Researcher: The target is 2-amino-4-hydroxy-6-hydroxymethyldihydropteridine diphosphokinase from a Pseudomonadota bacterium: MARIYIGVGSNIDREHNIASGVAALKNRFGDLIISSIYANAPVGFEGDDFYNLVVGFDNDSGANGIVDALKTIESAHGRKHTEAKYSSRRLDLDLLTYGSQVAHNNKFSIPREDILKYAFVLKPLAEIAPDTQHPVLGATYRALWADFSDKEPILRDVSDRFDFAHFDPKSPSVIVEHKVSGTV

The starting design is a 69-residue minibinder: MSSEFARKIRELLNGRGNIDDFLRIRREMMEAAESGQASNEDIFSSEIRRLLRQALRQIRRQERQERRQ

Here is the predicted structure of the unmutated complex.
């Protein structure tokens, strides 16, 4: 049994695809640890934001088994690859880590380099796994986030647009308030 | 092999690189481990992991300075 972290992102029908993607992950893998959801707003103009989060869960299928399942879920959310080609991100599911494993091959590279490159990956990962050590560096995600230099653009927390406990496919963007008793 | 990677990482510590250079060196290390050219224990020794952390911190300091300009 290993702890797995998955990066989740979308920039097309973001509220729906994030909610549906998280629901699919929960159906496939069971109970999830879900980070806050962040928007990466363009600096100085209006434009399409990505919504990004990280989810965690325990599984023993191995990294290949996880990637295969992620590809299946992605395919269910993004059908016509040849039309909205490589820029279309209805749902993007990336294997970030599989326990403390270090591996690099044609299917995946873990720990994923995005963890060190992008605030929209590292911030939510550090939020739900602050004391977990990066498998290569040995530093905790809390420490890596504290040193992260490029925290611009400012990530906006848009979690209040989502209610995974009461997900409604017709109105996934309709949000109930965060539970007050749930301390962050 | 491990001394080659340590040398490359030390160049980053001397301010001669950015995050893309760091990630490229990391990819090369992971490829060497996968191909069997060196063991994971040799490539990702405590010394190498320490150097990687130091190099990353140096790169982060440089990035912060560039933003202030």
């Amino acid at each position: 049994m290993a702890r797995i972290y998955i990066g989740v992102g979308s920039n097309i029908d973001r509220e729906h695809n994030i909610a549906s993607g998280v629901a699919a992950l929960k159906n496939r893998f069971g109970d999830l640890i879900i980070s806050s959801i962040y928007a990466n707003a363009p600096v100085g103009f209006e434009g399409d934001d990505f919504y990004n989060l990280v989810v965690g869960f325990d599984n023993d299928s191995g990294a290949n088994g996880i990637v295969d399942a992620l590809k299946t879920i992605e395919s269910a959310h993004g059908r016509k690859h040849t039309e909205a080609k490589y820029s279309s991100r209805r749902l993007d599911l990336d294997l970030l880590t599989y326990g403390s494993q270090v591996a690099h091959n044609n299917k995946f590279s873990i720990p994923r380099e995005d963890i060190l490159k992008y605030a929209f990956v590292l911030k939510p990962l550090a939020e739900i796994a602050p004391d977990t050590q990066h498998p290569v560096l040995g530093a905790t995600y809390r420490a890596l986030w504290a040193d992260f230099s490029d925290k611009e653009p400012i990530l906006r927390d848009v979690s209040d647009r989502f209610d995974f406990a009461h997900f409604d496919p017709k109105s996934p963007s309709v949000i109930v308030e965060h539970k007050v008793s749930g301390t962050v | 092999m491990s001394s080659e990677f340590a040398r490359k990482i030390r160049e980053l510590l001397n301010g001669r690189g950015n995050i893309d250079d760091f990630l490229r060196i990391r990819r090369e290390m992971m490829e060497a481990a996968e191909s069997g050219q060196a063991s994971n224990e040799d490539i990702f020794s405590s010394e190498i992991r320490r150097l990687l952390r130091q190099a990353l911190r140096q790169i982060r300091r440089q990035e912060r300075q560039e933003r202030r300009q």

Where do they meet?

Modeller: Binder helix 2 lies against target V102, H104, P111, E113, L116 and K117. The following loop and helix 3 cover the target's P135 to A139 loop and reach its D147 to S149 stretch. All structures and effects on binding here are computed predictions, not laboratory measurements.

Researcher: The first trial makes the binder mutations E34->M and R67->E. What happens?

Modeller: E34 rests on target H104, while R67 grazes target S149, D150 and K151. The pair ranks lower than the start. M34 contacts target A103 and H104, E67 meets target D150, and binder R26 gains target L116. Placing a carboxylate beside D150 may cost more than the added packing returns.

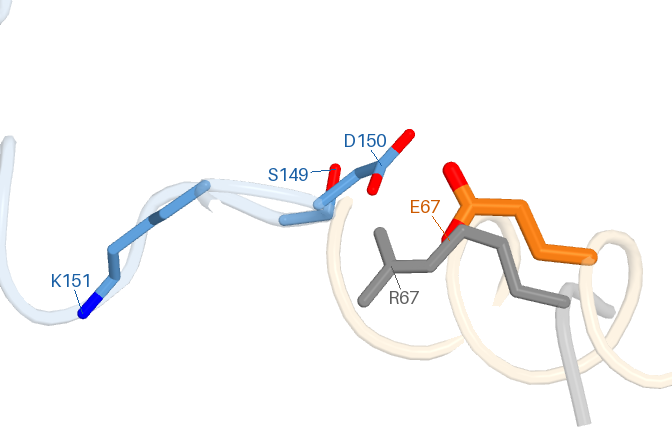
Binder R67->E near target S149, D150 and K151, with the old side chain gray, the new one orange and target residues blue. Throughout, dashed lines are the polar contacts of just the one model drawn; the text follows the consensus of the predictions, so the two can differ.

Researcher: What about E63->P with R67->V?

Modeller: E63 hydrogen-bonds to target S149, and R67 skims the same loop. This comes out far behind the start in the prediction, with no reliable placement on the target. Proline cannot supply that hydrogen bond and probably distorts helix 3, though valine may contribute.

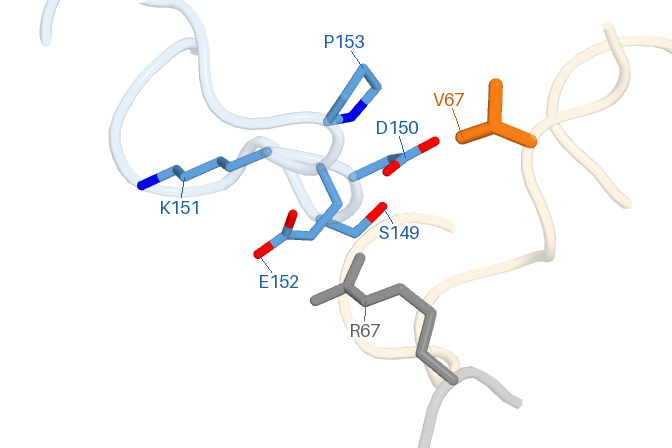
Binder R67->V, overlaid on the earlier pose, near target S149 to P153.

Researcher: And L52->I with R60->G?

Modeller: L52 leans on target L137. R60 hydrogen-bonds to the target's L116 backbone and lies against its F148. The mutations are predicted to be very damaging, leaving the complex uncertain. Glycine removes a side chain bridging two target segments and favors helices poorly, either of which could matter.

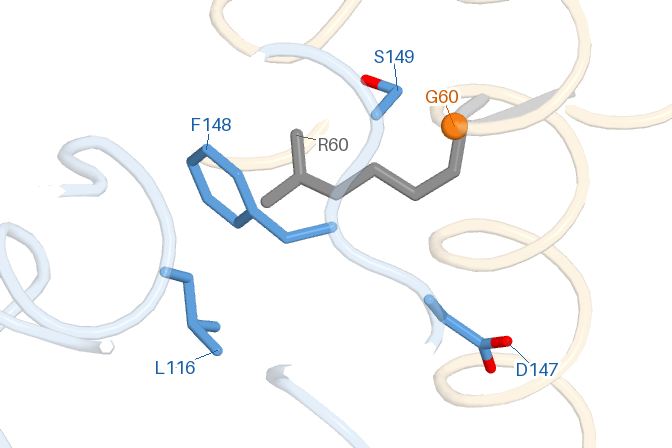
Binder R60->G, overlaid on the earlier pose, near target L116 and F148.

Researcher: How do E31->A and L56->I fare?

Modeller: E31 sits against target H104, and L56 lightly brushes target L116, L137 and L144. The variant ranks lower than the start. I56 settles against target L116, but A31 has no lasting contact, so losing the reach to H104 may outweigh the gain.

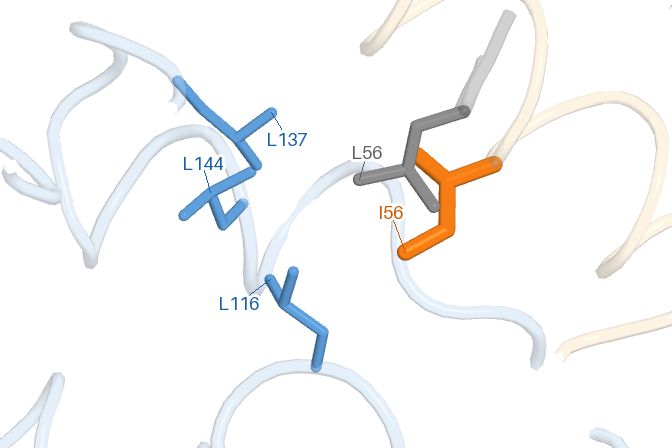
Binder L56->I among target L116, L137 and L144.

Researcher: What do R60->L and E63->Q do?

Modeller: R60 bonds to the target's L116 backbone, and E63 to its S149. Together the mutations are predicted to be very harmful, and no dependable arrangement emerges. Glutamine can still hydrogen-bond whereas leucine's side chain cannot, making position 60 the likelier cause.

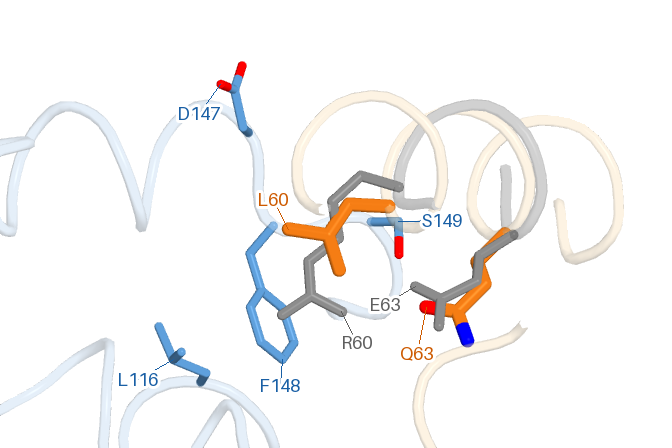
Binder R60->L and E63->Q, overlaid on the earlier pose, near target L116, F148 and S149.

Researcher: Suppose D20->E comes with R60->A.

Modeller: D20 forms a salt bridge with target K117, and R60 spans target L116 and F148. This ranks far below the start, with contacts too uncertain to read. Glutamate preserves the charge, so suspicion falls on alanine, which lacks arginine's reach and side-chain hydrogen bonding.

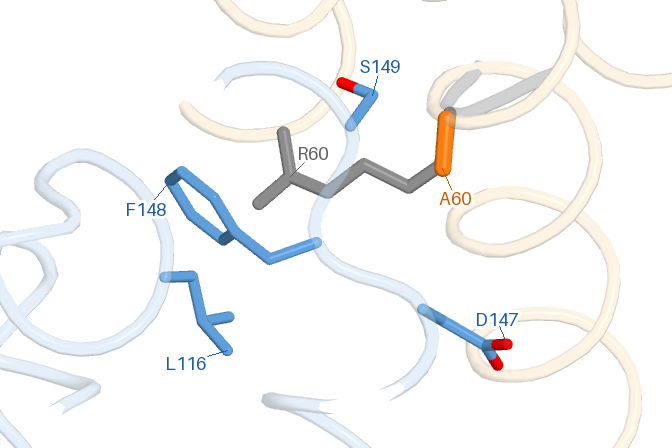
Binder R60->A, overlaid on the earlier pose, beside target L116 and D147 to S149.

Researcher: What of R27->E with E34->M?

Modeller: R27 makes a salt bridge with target E113, and E34 touches target H104. The pair comes out behind in the prediction, without a trustworthy pose. Reversing the charge at 27 plausibly turns attraction into repulsion, although M34 also appears in an earlier losing trial.

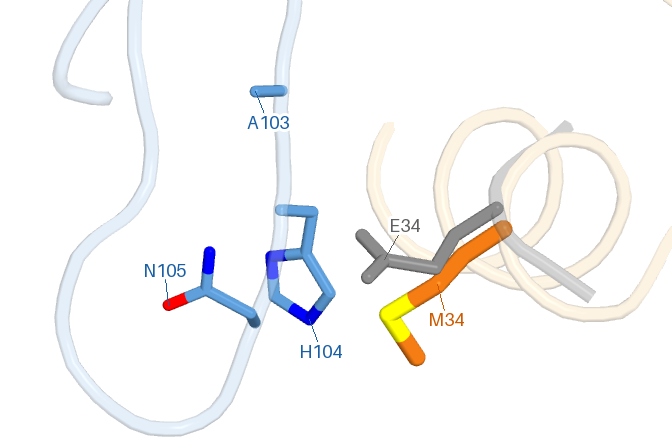
Binder E34->M beside target A103, H104 and N105.

Researcher: And M30->G with R53->D?

Modeller: M30 covers target V102 and H104. R53 hydrogen-bonds to the target's L137 backbone and lies along its L137 and A139. The variant ranks far lower, and its placement is unresolved. Both helices probably lose grip, since glycine offers little packing and aspartate cannot donate arginine's hydrogen bond.

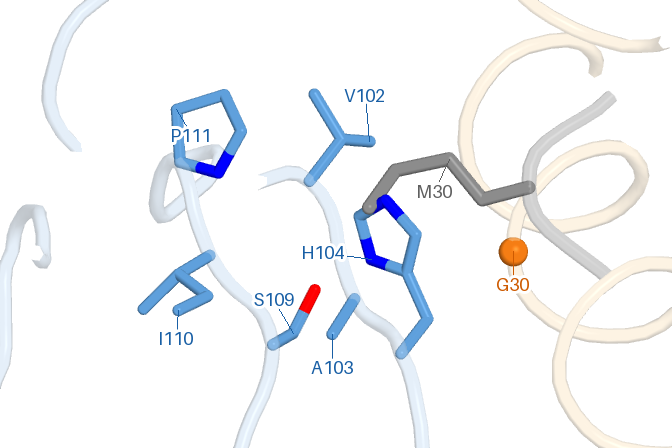
Binder M30->G near target V102, H104 and I110.

Researcher: How about F22->Y and L23->R?

Modeller: F22 only just reaches target L116 and L137, while L23 nestles against target E113, L116 and K117. The combination is predicted to be highly damaging, with no credible docking. Arginine may be unwelcome where leucine covers nonpolar atoms beside a positive lysine, but tyrosine's share is unknown.

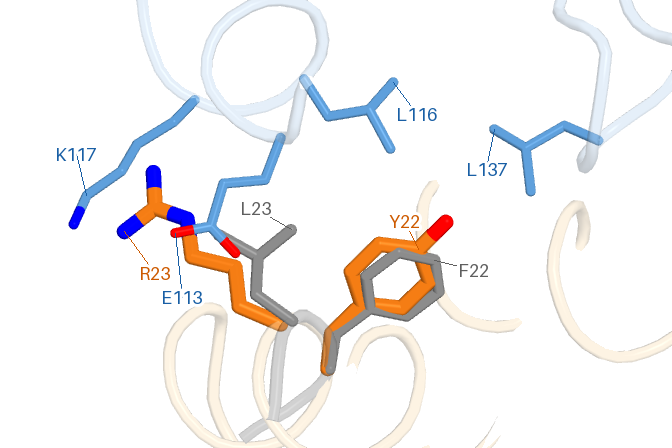
Binder L23->R and F22->Y, overlaid on the earlier pose, near target E113, L116, K117 and L137.

Researcher: What follows from D20->H with R64->P?

Modeller: D20 pairs with target K117. R64 hydrogen-bonds to the target's D147 backbone and touches its S149. This ranks lower than the start. H20 merely grazes K117, and P64 makes no consistent contact. The lost hydrogen bond and a proline within helix 3 are plausible causes.

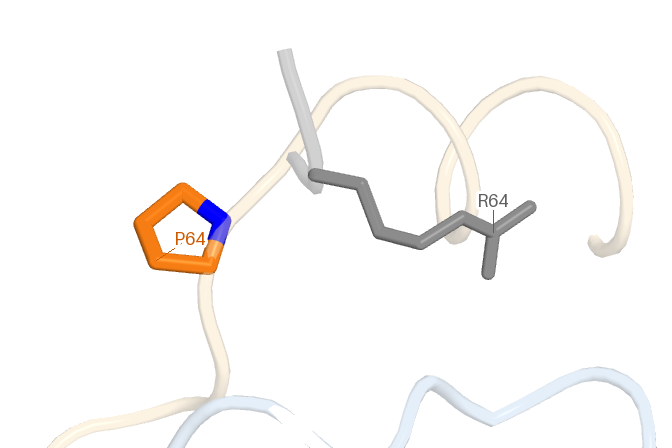
Binder R64->P, with the old binder overlaid on the new pose and no target residue near enough to draw.

Researcher: And R27->L with E31->M?

Modeller: R27 pairs with target E113, and E31 rests on target H104. The variant comes out far behind in the prediction, with no clear bound arrangement. Leucine cannot keep the salt bridge, which may explain this, though neither mutation is tested alone.

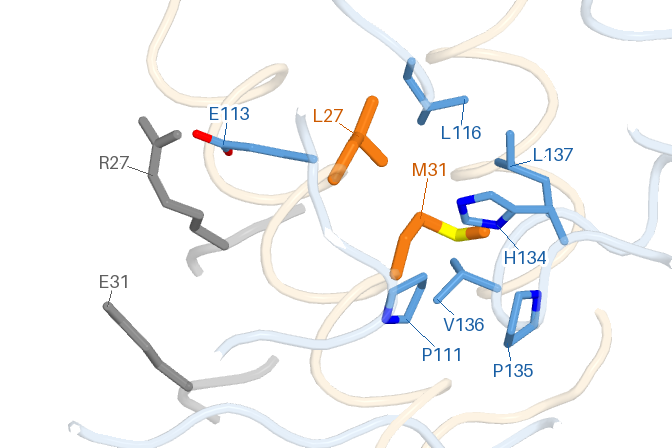
Binder R27->L and E31->M, overlaid on the earlier pose, with target P111, E113, L116 and H134 to L137.

Researcher: What about E34->L with F44->W?

Modeller: E34 contacts target H104, and F44, in the binder's loop, sits on target V102 and V136. These are predicted to be very harmful, and the pose is doubtful. Tryptophan may be too bulky for the valines, or leucine may suit the polar edge near H104 poorly.

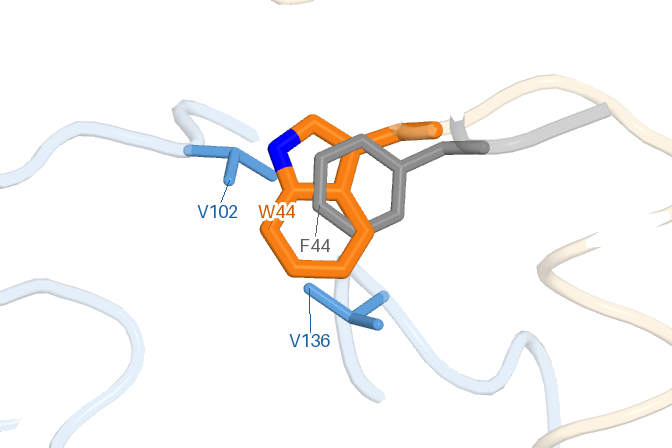
Binder F44->W beside target V102 and V136.

Researcher: How does E34->T with R60->M compare?

Modeller: E34 meets target H104, while R60 engages target L116 and F148. The design ranks far lower than the start and cannot be placed reliably. Methionine is long but cannot donate a side-chain hydrogen bond, suggesting that length alone is insufficient at 60. Threonine may also weaken helix 2.

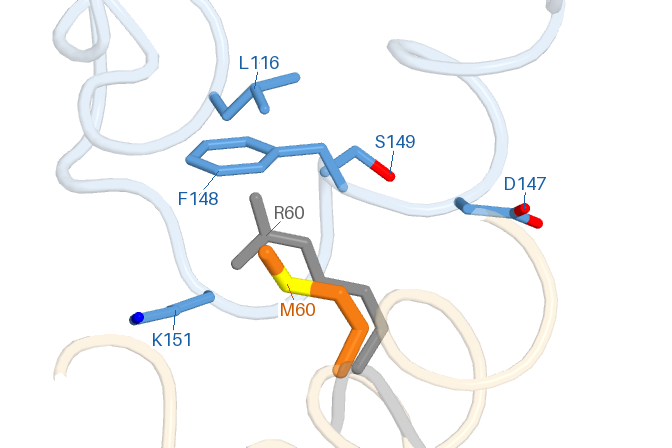
Binder R60->M near target L116, D147, F148 and S149.

Researcher: And I19->L with A33->V?

Modeller: I19 brushes target L116, and A33 has no regular partner. The pair comes out ahead in the prediction and becomes the best design so far. L19 lies against target K117, V33 still lacks a steady contact, and binder D20 loses its salt bridge to K117. Leucine may fit the lysine's hydrocarbon stem well enough to make that bridge dispensable, though valine's role is not separated.

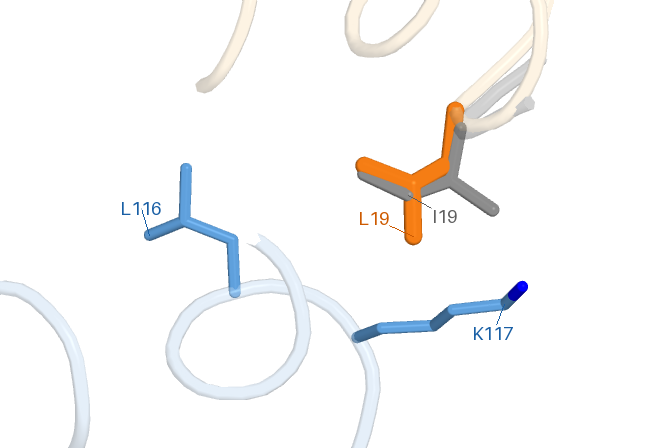
Binder I19->L beside target L116 and K117.

Researcher: On that design, what do E34->D and N40->Q do?

Modeller: Here E34 touches target H104 and N105, and loop residue N40 skims target V102. The variant ranks higher, so both mutations carry forward. D34 stays on H104, Q40 rests against V102, and binder R26 gains target V136. Glutamine's extra carbon probably improves its reach, while aspartate keeps the charge at 34.

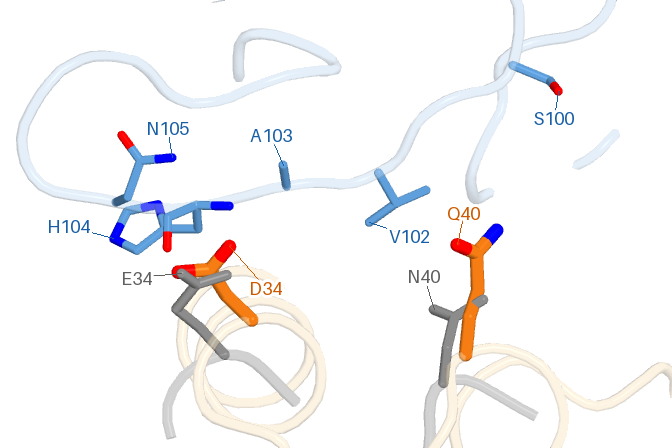
Binder E34->D and N40->Q near target V102, H104 and N105.

Researcher: What about R49->Q with R61->E?

Modeller: R49 hydrogen-bonds to the target backbone at P135 and V136 and leans on V136, while R61 has no stable target contact. The mutations are predicted to be advantageous, and both are kept. Q49 preserves those interactions and adds target L137, while E61 stays off the interface. Binder Q40 gains a backbone hydrogen bond to target V102 and binder F44 gains packing there, though binder E31 loses a hydrogen bond to target H104. Apparently a neutral amide satisfies this target loop without arginine's charge.

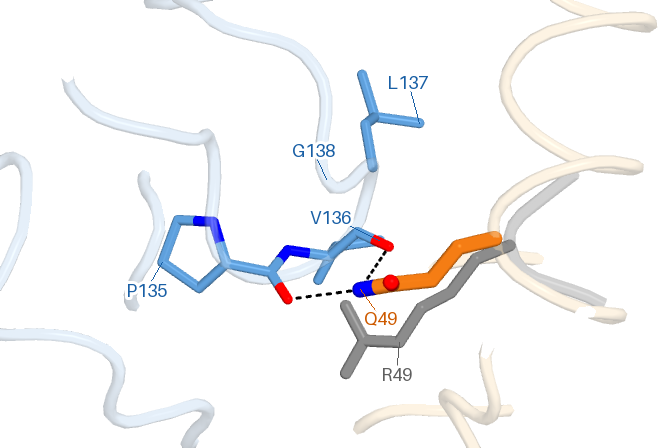
Binder R49->Q against target P135, V136, L137 and G138.

Researcher: How do R26->V and I48->M fare?

Modeller: R26 hydrogen-bonds to the target's P111 backbone and touches its E113 and V136. I48 has no persistent target contact. This ranks higher and becomes the best design so far. V26 keeps only V136, M48 remains off the interface, and binder M30 gains target I110. Binder D34 loses a hydrogen bond to the target's H104 backbone. A compact valine may permit closer nonpolar packing, but the contacts do not reveal what M48 contributes.

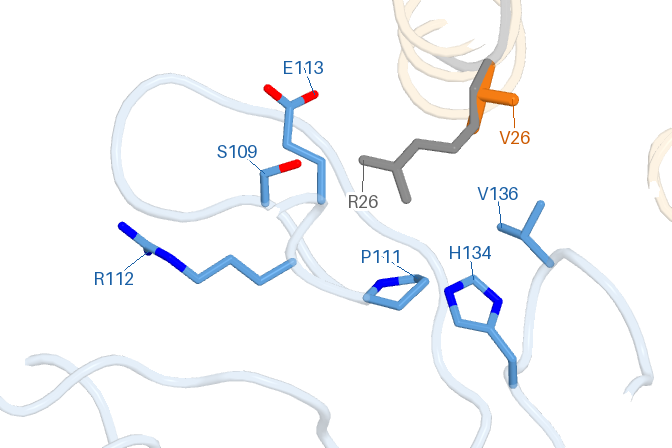
Binder R26->V near target P111, E113 and V136.

Researcher: And R60->Y with E63->R?

Modeller: R60 bonds to the target's L116 backbone and lies along its D147 to S149, while E63 bonds to target S149. The pair is predicted to be tolerated, ranking about level with the best design so far, and is not kept. Both new residues preserve those contacts. Binder L56 gains target L116, and a salt bridge to target D147 passes from binder R64 to binder R57. Tyrosine's hydroxyl suggests that reach plus a hydrogen-bond donor matters more at 60 than charge.

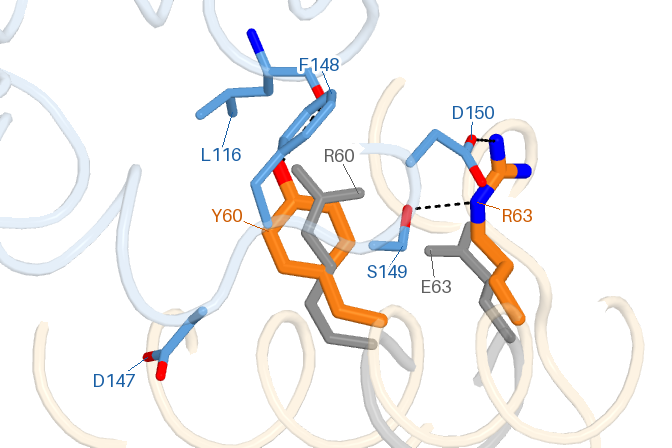
Binder R60->Y and E63->R beside target L116 and D147 to D150.

Researcher: Which design is best overall?

Modeller: It carries I19->L, R26->V, A33->V, E34->D, N40->Q, I48->M, R49->Q and R61->E, and ranks far higher than the start, with a confidently predicted interface: MSSEFARKIRELLNGRGNLDDFLRIVREMMEAVDSGQASQEDIFSSEMQRLLRQALRQIREQERQERRQ

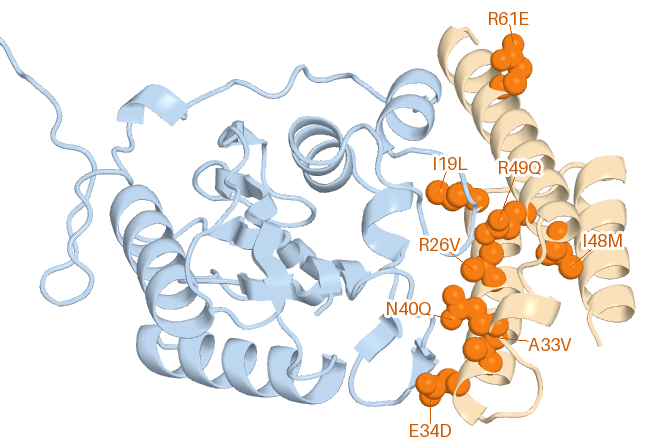
The final complex, with the target pale blue, the binder pale orange and side chains differing from the start as orange spheres.

Researcher: So what does this target want from a binder?

Modeller: The predictions favor nonpolar packing, with binder V26, M30, V33 and F44 over the patch formed by target V102, I110 and V136, and binder L19 and L23 against target K117. They also favor side chains that hydrogen-bond to exposed target backbone: binder Q40 to target S100 and V102, Q49 to target P135 and V136, R53 to target L137, and R64 to target D147. Binder position 60 appears to need a long donor, arginine or tyrosine, for the target's L116 backbone. The favored design also pairs binder R27 with target E113 and binder R67 with target D150, while binder D34 and E63 hydrogen-bond to target N105 and S149, respectively.

Because the mutations come in pairs, individual preferences remain inferences. The predictions disfavor glycine or proline at helical contact positions and, on the binder, a nonpolar residue at 60, loss of the positive charge at 27, arginine at 23, aspartate at 53 and tryptophan at 44.